The surface this binder covers on the mRNA interferase PemK, from Pseudomonadota, takes in the side of a helix, the tail that follows it, and neighboring strands and loops. It mixes hydrophobic side chains with polar and charged ones. The binder is a helical miniprotein of 91 residues. Nobody has measured binding here: every structure and outcome is a computer prediction.

Target sequence: MRGDLVTVAMQGDFGKPRPALVIQANQFSEHTSVTVLPVTSTLVAAPLLRITVQPTAENGLQKPSQVMLDKTMTLKREKIGPTFGHIGVDSMVEVERCLAVFLGIAN

Starting binder: SQEEMWANLIHLFIFVAEMIMDFMEEKYLKGPAPAEFRKFIRETFKELKEYKKKLEALLKKGGYEDLKEGMKLVEEAKEVMRKLIRELAKQ

A model of the two together, with the target as the first chain:
């Protein structure tokens, strides 16, 4: 589901599962792919490329984390692990707004 | 890779377009709005959905030339999105 926070199996960084935000799933064929934004607890000052999300019961994050807008990836469904939370509406609006700026659609 | 970068940008564009269309549908098509603005929204949605359909087909093919064409279509569709956002700002 769009807005779900999931673990994903990614190469690099010792192969550890990483949190990611689901933004799109393609379900028009027998092959399902999922586009995600990686989530990291390593915080940096990059306001249009990193969106800070505070932990809540709903989102299931354990500490302040950042959604990484410039590290979009599209993965096969089998790379998507368990859902552990769902992002709040305000944070999702911020993600959309920053992506619109990143893509050159808005100011 | 170049193909991966293009595919990811196309997916991001589709996401942003869908989120904006869902917001405007809920607020202006299911809610009160001037008739001329409703007509503009419906015509613009039709155009964006045609772009989305073409982009999804190119993503499914996924070849270098398909994704390159997809990026060309994204640039065209960005102008439709900019016009939509400008008209929204007048409301």
């Amino acid at each position: 589901m769009r807005g779900d926070l999931v673990t994903v199996a990614m190469q690099g960084d010792f192969g550890k599962p990483r949190p990611a935000l689901v933004i799109q799933a393609n379900q028009f064929s027998e092959h399902t792919s999922v586009t995600v934004l990686p989530v990291t607890s390593t915080l940096v000052a990059a306001p249009l490329l990193r969106i800070t999300v505070q932990p809540t019961a709903e989102n299931g994050l354990q500490k302040p984390s950042q959604v990484m807008l410039d590290k979009t990836m599209t993965l096969k469904r089998e790379k998507i692990g368990p859902t552990f939370g769902h992002i709040g509406v305000d944070s999702m609006v911020e993600v959309e707004r920053c992506l619109a700026v990143f893509l050159g659609i808005a100011n | 890779s170049q193909e991966e970068m293009w595919a990811n940008l196309i997916h991001l564009f589709i996401f942003v377009a869908e989120m904006i269309m869902d917001f405007m549908e809920e607020k202006y098509l299911k809610g009160p709005a001037p008739a001329e603005f409703r007509k503009f929204i419906r015509e613009t949605f039709k155009e964006l959905k045609e772009y989305k359909k073409k982009l999804e087909a190119l993503l499914k093919k996924g070849g270098y030339e398909d994704l390159k064409e997809g990026m060309k279509l994204v640039e065209e569709a960005k102008e439709v999105m900019r016009k939509l956002i400008r008209e929204l700002a007048k409301q």

Each design is made from the current lead and compared with it, beginning with the starting binder. Edits carry forward only when a design takes the lead.

Q: Binder R82, in helix 3, hydrogen-bonds to the backbone of target G104 and rests against I105. Would we regret ordering R82→Y?

A: Probably; predicted binding gets far worse. The binder cannot be placed reliably, so the tyrosine's contacts are unknown. A rigid ring may be unable to reach the backbone as the long, flexible arginine does.

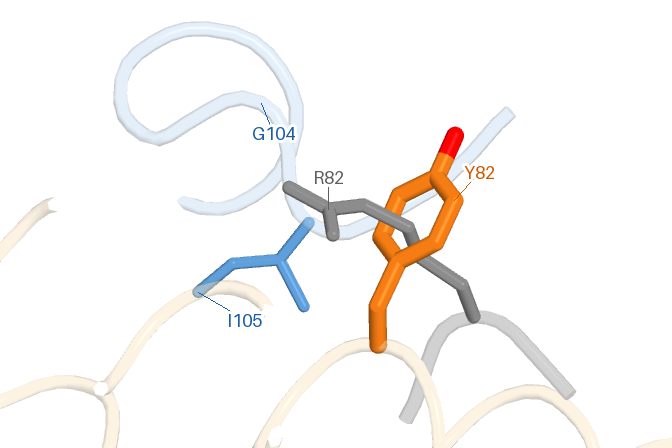
R82→Y beside target G104 and I105, with the old side chain gray, the new one orange and target residues blue. Throughout, dashed lines are the polar contacts of just the one model drawn; the text follows the consensus of the predictions, so the two can differ.

Q: Binder E18, in helix 1, forms a salt bridge with target R2, while binder K78, in helix 3, touches target L103 and hydrogen-bonds to its backbone. Suppose E18→W and K78→S were present. Would this be a poorer binder?

A: Yes, a far poorer one in the prediction, with no dependable placement. Removing the side chains behind these polar links is a plausible cause, but we cannot divide the blame.

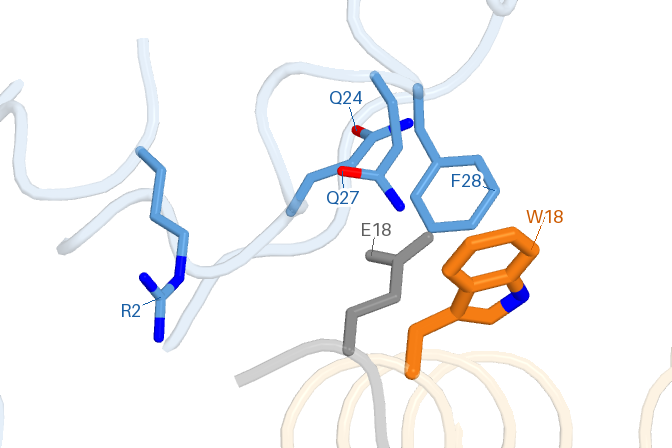
E18→W with target R2, Q24, Q27 and F28.

Q: Binder H11, in helix 1, lies against the target's strand residues T35 and T74. Can you tell me whether binding gets worse or better with H11→S?

A: Far worse, the model predicts, and the binding position becomes uncertain. Serine remains polar but is probably too short to cover the strand surface as the histidine ring does.

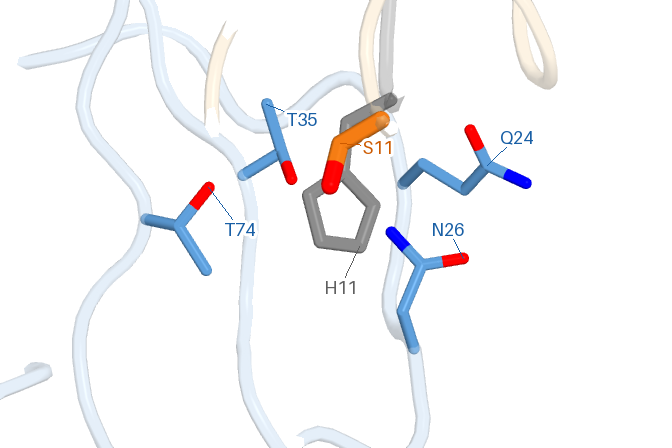
H11→S with target Q24, N26, T35 and T74.

Q: Binder I85, in helix 3, touches I105 in the target's tail. Does binding rise after I85→T?

A: No, computed binding falls steeply, and no trustworthy arrangement emerges. Threonine is branched like isoleucine but smaller and carries a hydroxyl, which likely makes it a poor partner for a hydrocarbon side chain.

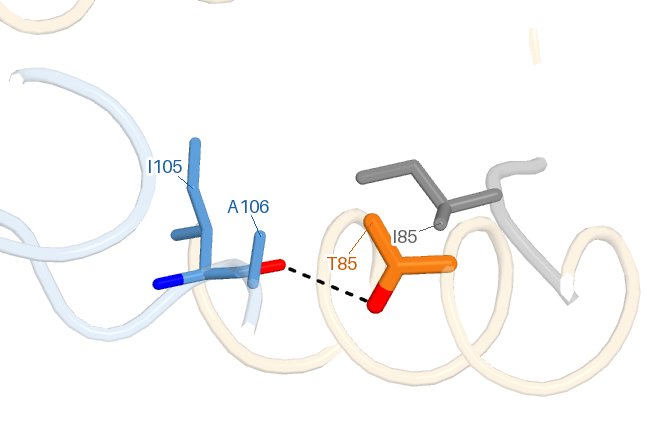
I85→T beside target I105 and A106.

Q: Binder E56, in helix 2, leans on the target's loop residue F28. Does E56→A hurt or help binding?

A: Neither, by prediction, so the current lead stays. Alanine makes no lasting contact with the target, which suggests that the glutamate's touch on the aromatic ring contributes little.

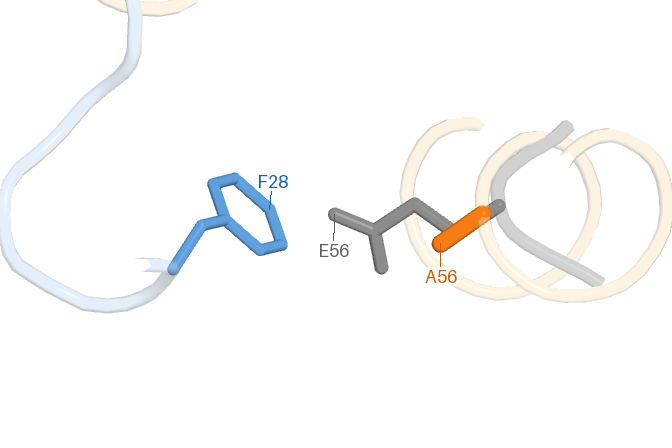
E56→A beside target F28.

Q: Return to binder K78, which touches target L103 and hydrogen-bonds to its backbone. Is K78→L an order we would regret?

A: Probably; modelled binding is far worse, and the complex is too uncertain to read contacts from. Leucine might seem a natural partner for another leucine, but its side chain cannot donate a hydrogen bond. That bond, or lysine's reach, appears to matter.

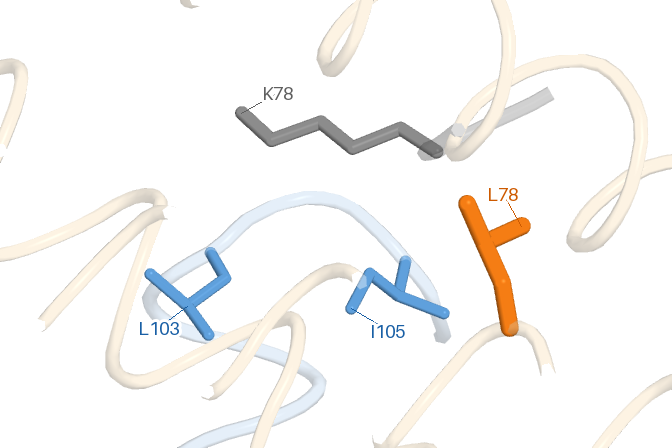
K78→L, laid onto the earlier design's pose, with target L103 and I105.

Q: Binder I14, in helix 1, sits against Q24 on a target strand. Suppose we had I14→T. Would the binder be poorer?

A: Yes, it is predicted to be far poorer, and it finds no convincing position on the target. In this version of the binder, isoleucine's bulk or its greater tendency to form a helix may be needed.

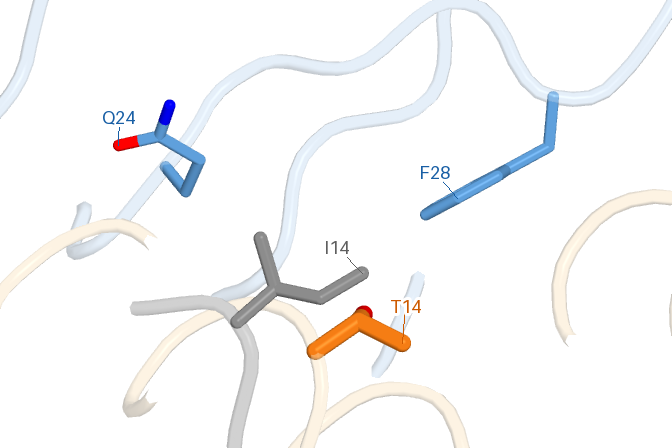
I14→T with target Q24 and F28.

Q: Take the same binder I14, against target Q24. Does binding get worse or better with I14→K?

A: Worse is the expectation, again without a reliable placement. Lysine could in principle hydrogen-bond to glutamine, but offering a polar group seems insufficient here. With no contacts to inspect, the cause stays open.

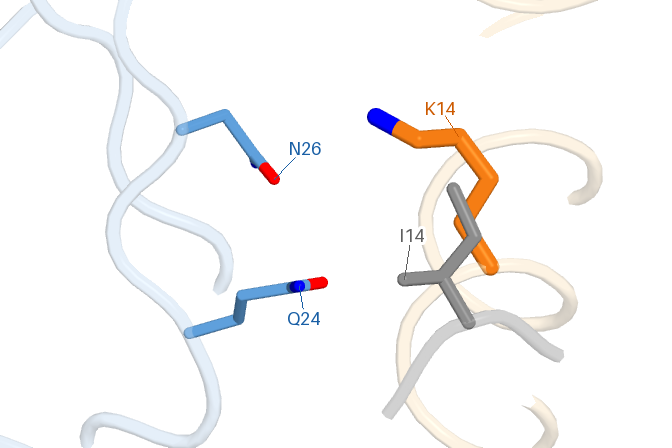
I14→K with target Q24 and N26.

Q: Binder F15, in helix 1, touches target R2, I23, M92 and L99, and its backbone hydrogen-bonds to Q24. Would you say F15→A hurts or helps?

A: It helps predicted binding, and this design becomes the current lead. Alanine sits against target I23 and Q24. Binder E18 gains a hydrogen bond to target Q24 and binder K78 reaches target I105, while binder H11, F13 and V16 lose touch with target T35, I105 and A100, respectively. The ring may have crowded the interface, so that removing it lets the helix settle. A residue with many neighbors does not necessarily fit among them.

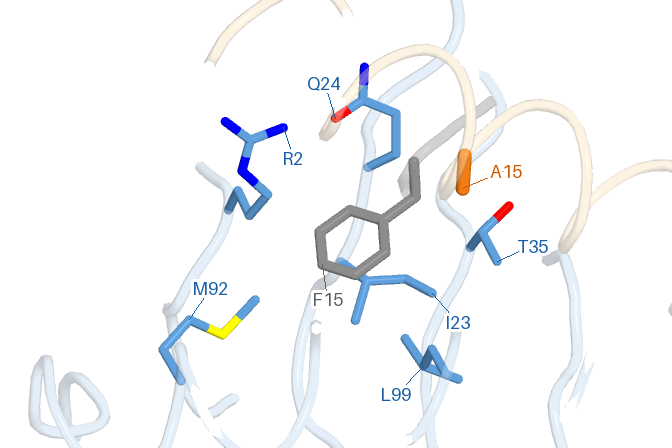
F15→A among target R2, I23, Q24, T35, M92 and L99.

Q: Binder F23, farther along helix 1, has no consistent contact with the target. Would we regret ordering F23→R?

A: No, predicted binding improves greatly, and the edit joins F15→A in the current lead. Arginine forms a salt bridge with E96 on the target's helix, although binder E18 loses its hydrogen bond to target Q24. The likely gain comes from giving an acidic target residue a positive partner long enough to reach it.

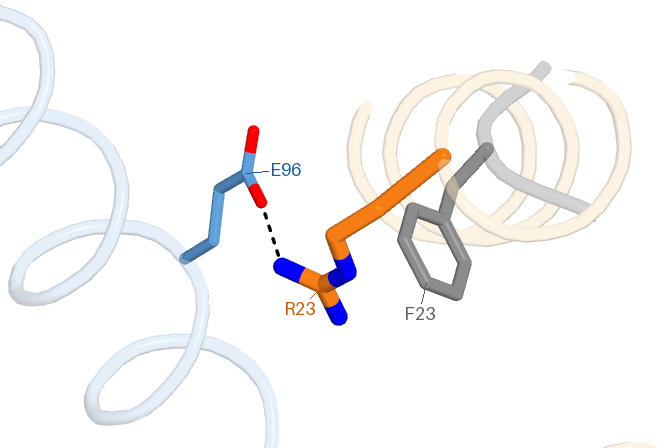
F23→R beside target E96.

Q: Binder A15 touches target I23 and Q24, and binder I85 now touches target I105 and A106. Suppose A15→Y and I85→L were present. Would we have a poorer binder?

A: Yes, a poorer one, as modelled. Tyrosine keeps alanine's neighbors, reaches target L99 and hydrogen-bonds to R2 and E96; leucine keeps isoleucine's partners. Binder N8 gains contact with target T72 and M73, but target R2 loses its contact with binder M19 and its salt bridge with binder D22. The ring may displace better interactions, though neither edit is tested alone.

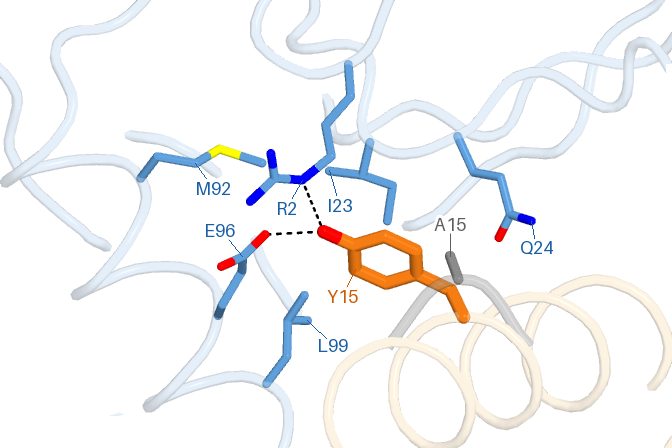
A15→Y among target R2, I23, Q24, M92, E96 and L99.

Q: Binder E18 now rests against target Q24, while binder L88, in helix 3, makes no regular target contact. Can you tell whether binding gets worse or better with E18→D and L88→E?

A: Better, according to the prediction, and both edits enter the current lead. Aspartate hydrogen-bonds to target Q24, and binder M19 gains contact with target I23. Binder E88 has no settled partner on the target. The shorter acid at 18 may suit the distance to the glutamine, but an indirect effect of the charge at 88 is also possible.

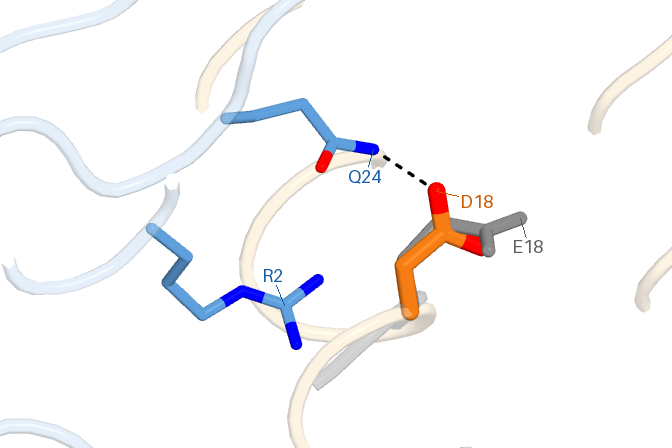
E18→D with target R2 and Q24.

Q: Binder A15 lies against target I23 and Q24, and binder E56 against target F28. Does binding rise after A15→W and E56→W?

A: No, it falls in the model. Binder W15 keeps the old neighbors, adds target A25 and F28, and hydrogen-bonds to T35, while binder W56 still touches target F28. Either edit could be responsible, but crowding at 15 would fit the results with phenylalanine and tyrosine too.

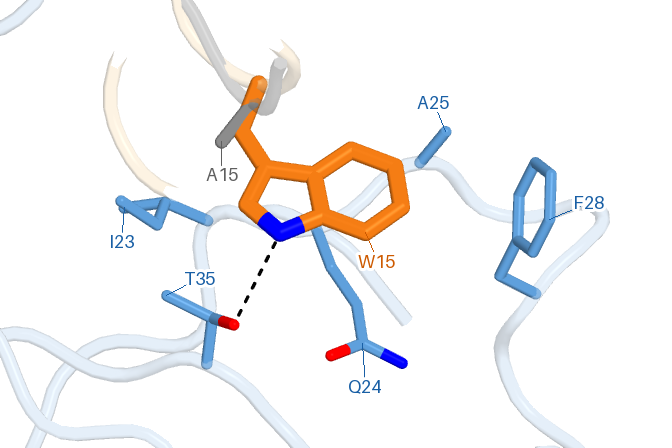
A15→W among target I23, Q24, A25, F28 and T35.

Q: Binder K60, in helix 2, has no persistent partner on the target. Does K60→M hurt or help?

A: Neither, as computed, and the edit is not kept. Methionine also fails to engage the target, so exchanging a charge for a hydrophobic chain here probably leaves the interface undisturbed.

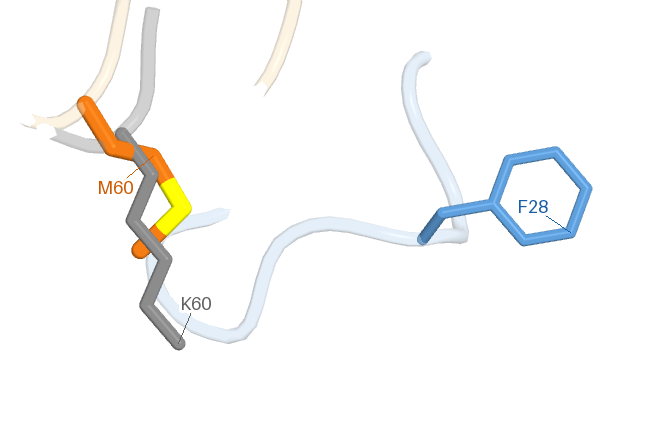
K60→M with target F28.

Q: Binder L12, in helix 1, nestles among target T72, L99, F102 and L103. Binder R82 hydrogen-bonds to the backbone of target G104 and touches I105. Would we regret ordering L12→Y with R82→M?

A: Probably; expected binding gets far worse. Tyrosine keeps leucine's neighbors, adds target I23 and L37, and hydrogen-bonds to the L69 backbone. Binder N8 and A15 also gain contacts. Methionine still touches target I105 but loses the bond to G104. That loss would fit the result for R82→Y, though an oversized residue at 12 could also contribute.

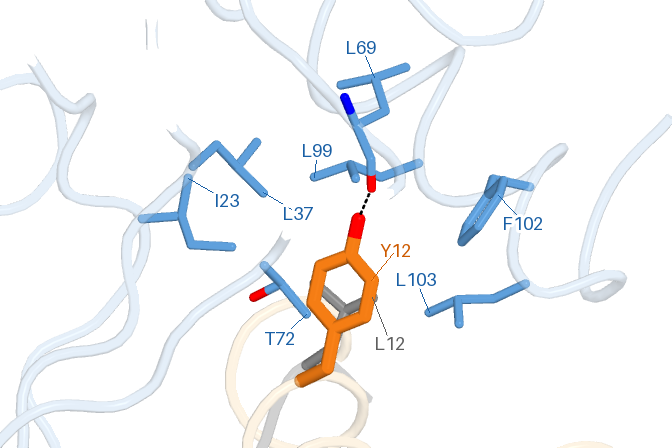
L12→Y among target I23, L37, L69, T72, L99, F102 and L103.

Q: In the current lead, binder I14 only grazes target Q24. Suppose I14→D were present. Would binding suffer?

A: No, it is predicted to be about as good as before, and I14 stays. Aspartate hydrogen-bonds to target Q24 and N26, while binder M19 loses target I23, so gains and losses may cancel. Threonine and lysine were tried in the starting binder, so the contrast could reflect either aspartate's chemistry or the changed surroundings.

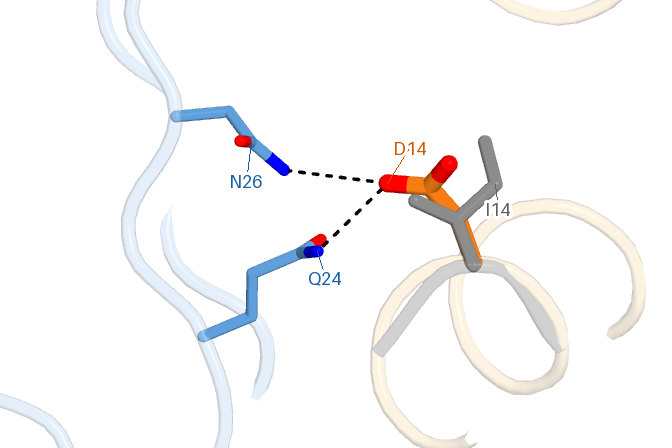
I14→D with target Q24 and N26.

Q: Binder E56 still leans on target F28. Can you tell me whether binding gets worse or better with E56→D?

A: Most likely neither, the model says, and the current lead stands. The shorter acid does not maintain contact with the target. As with alanine here, the touch on F28 appears dispensable.

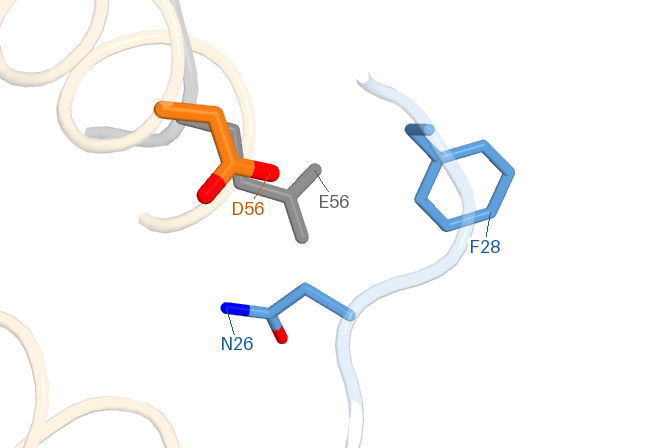
E56→D with target N26 and F28.

Q: Binder M24, in helix 1, makes no sustained target contact, while binder I85 touches target I105 and A106. Does binding rise after M24→I and I85→L?

A: No, predicted binding stays flat, and neither edit is kept. Binder I24 finds no regular partner, L85 holds target I105 but loses A106, and binder A15 picks up target T35. Leucine seems to supply the hydrophobic bulk that threonine lacks, which also casts suspicion on the tyrosine in the earlier pairing of A15→Y with I85→L.

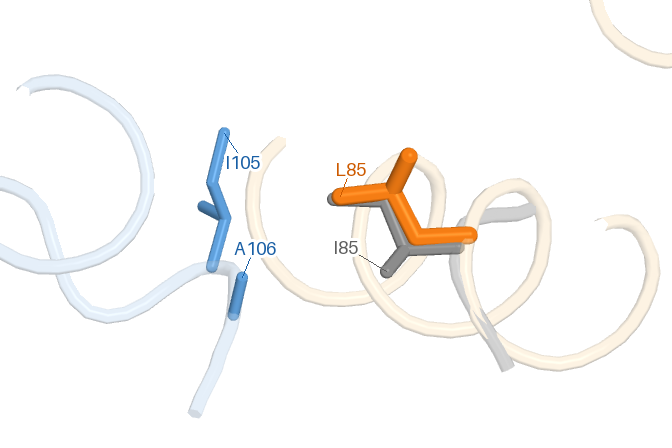
I85→L beside target I105 and A106.

Q: Binder M19, in helix 1, lies among target R2, I23, M92 and E96. Would you say M19→E hurts or helps?

A: It hurts predicted binding. Glutamate still touches target R2 and E96 but gives up the hydrophobic I23 and M92. It also puts a negative charge close to target E96, which loses its contact with binder I20 and its salt bridge with binder R23. Repulsion and lost packing probably outweigh any attraction to target R2.

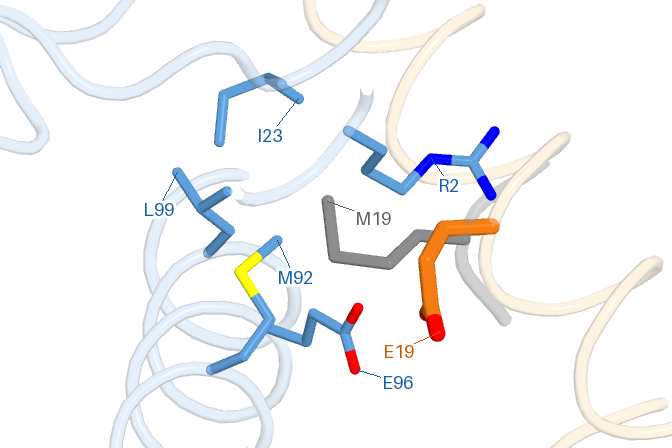
M19→E among target R2, I23, M92, E96 and L99.

The best design overall carries F15→A, E18→D, F23→R and L88→E. It is predicted to bind far better than the starting binder, and its interface is modelled with confidence.

Final binder: SQEEMWANLIHLFIAVADMIMDRMEEKYLKGPAPAEFRKFIRETFKELKEYKKKLEALLKKGGYEDLKEGMKLVEEAKEVMRKLIREEAKQ

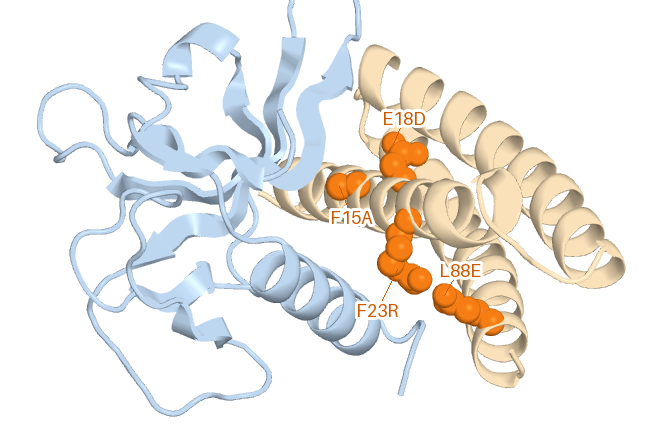
The whole final complex, with the target pale blue, the binder pale orange and side chains that differ from the start as orange spheres.

So what does PemK want from a binder? Along helix 1, the predictions favor a hydrophobic center, with binder L12 and V16 against target L99 and L103, and binder M19 against target I23 and M92. They favor histidine over serine at 11 and a small residue at 15. Polar partners surround this center: binder D18 meets target Q24, binder D22 meets target R2, and binder R23 meets target E96, the link that accompanies the largest predicted gain.

On helix 3, they favor long hydrogen-bond donors, K78 and R82, for the backbone of target L103 and G104, with the binder's hydrophobic M81 and I85 against target I105. Binder positions 56 and 60 look tolerant, while position 14 calls for caution. The predictions argue against an aromatic ring at binder position 15, an acid at 19, a small polar residue at 85, and side chains at 78 or 82 that cannot hydrogen-bond to the target's backbone.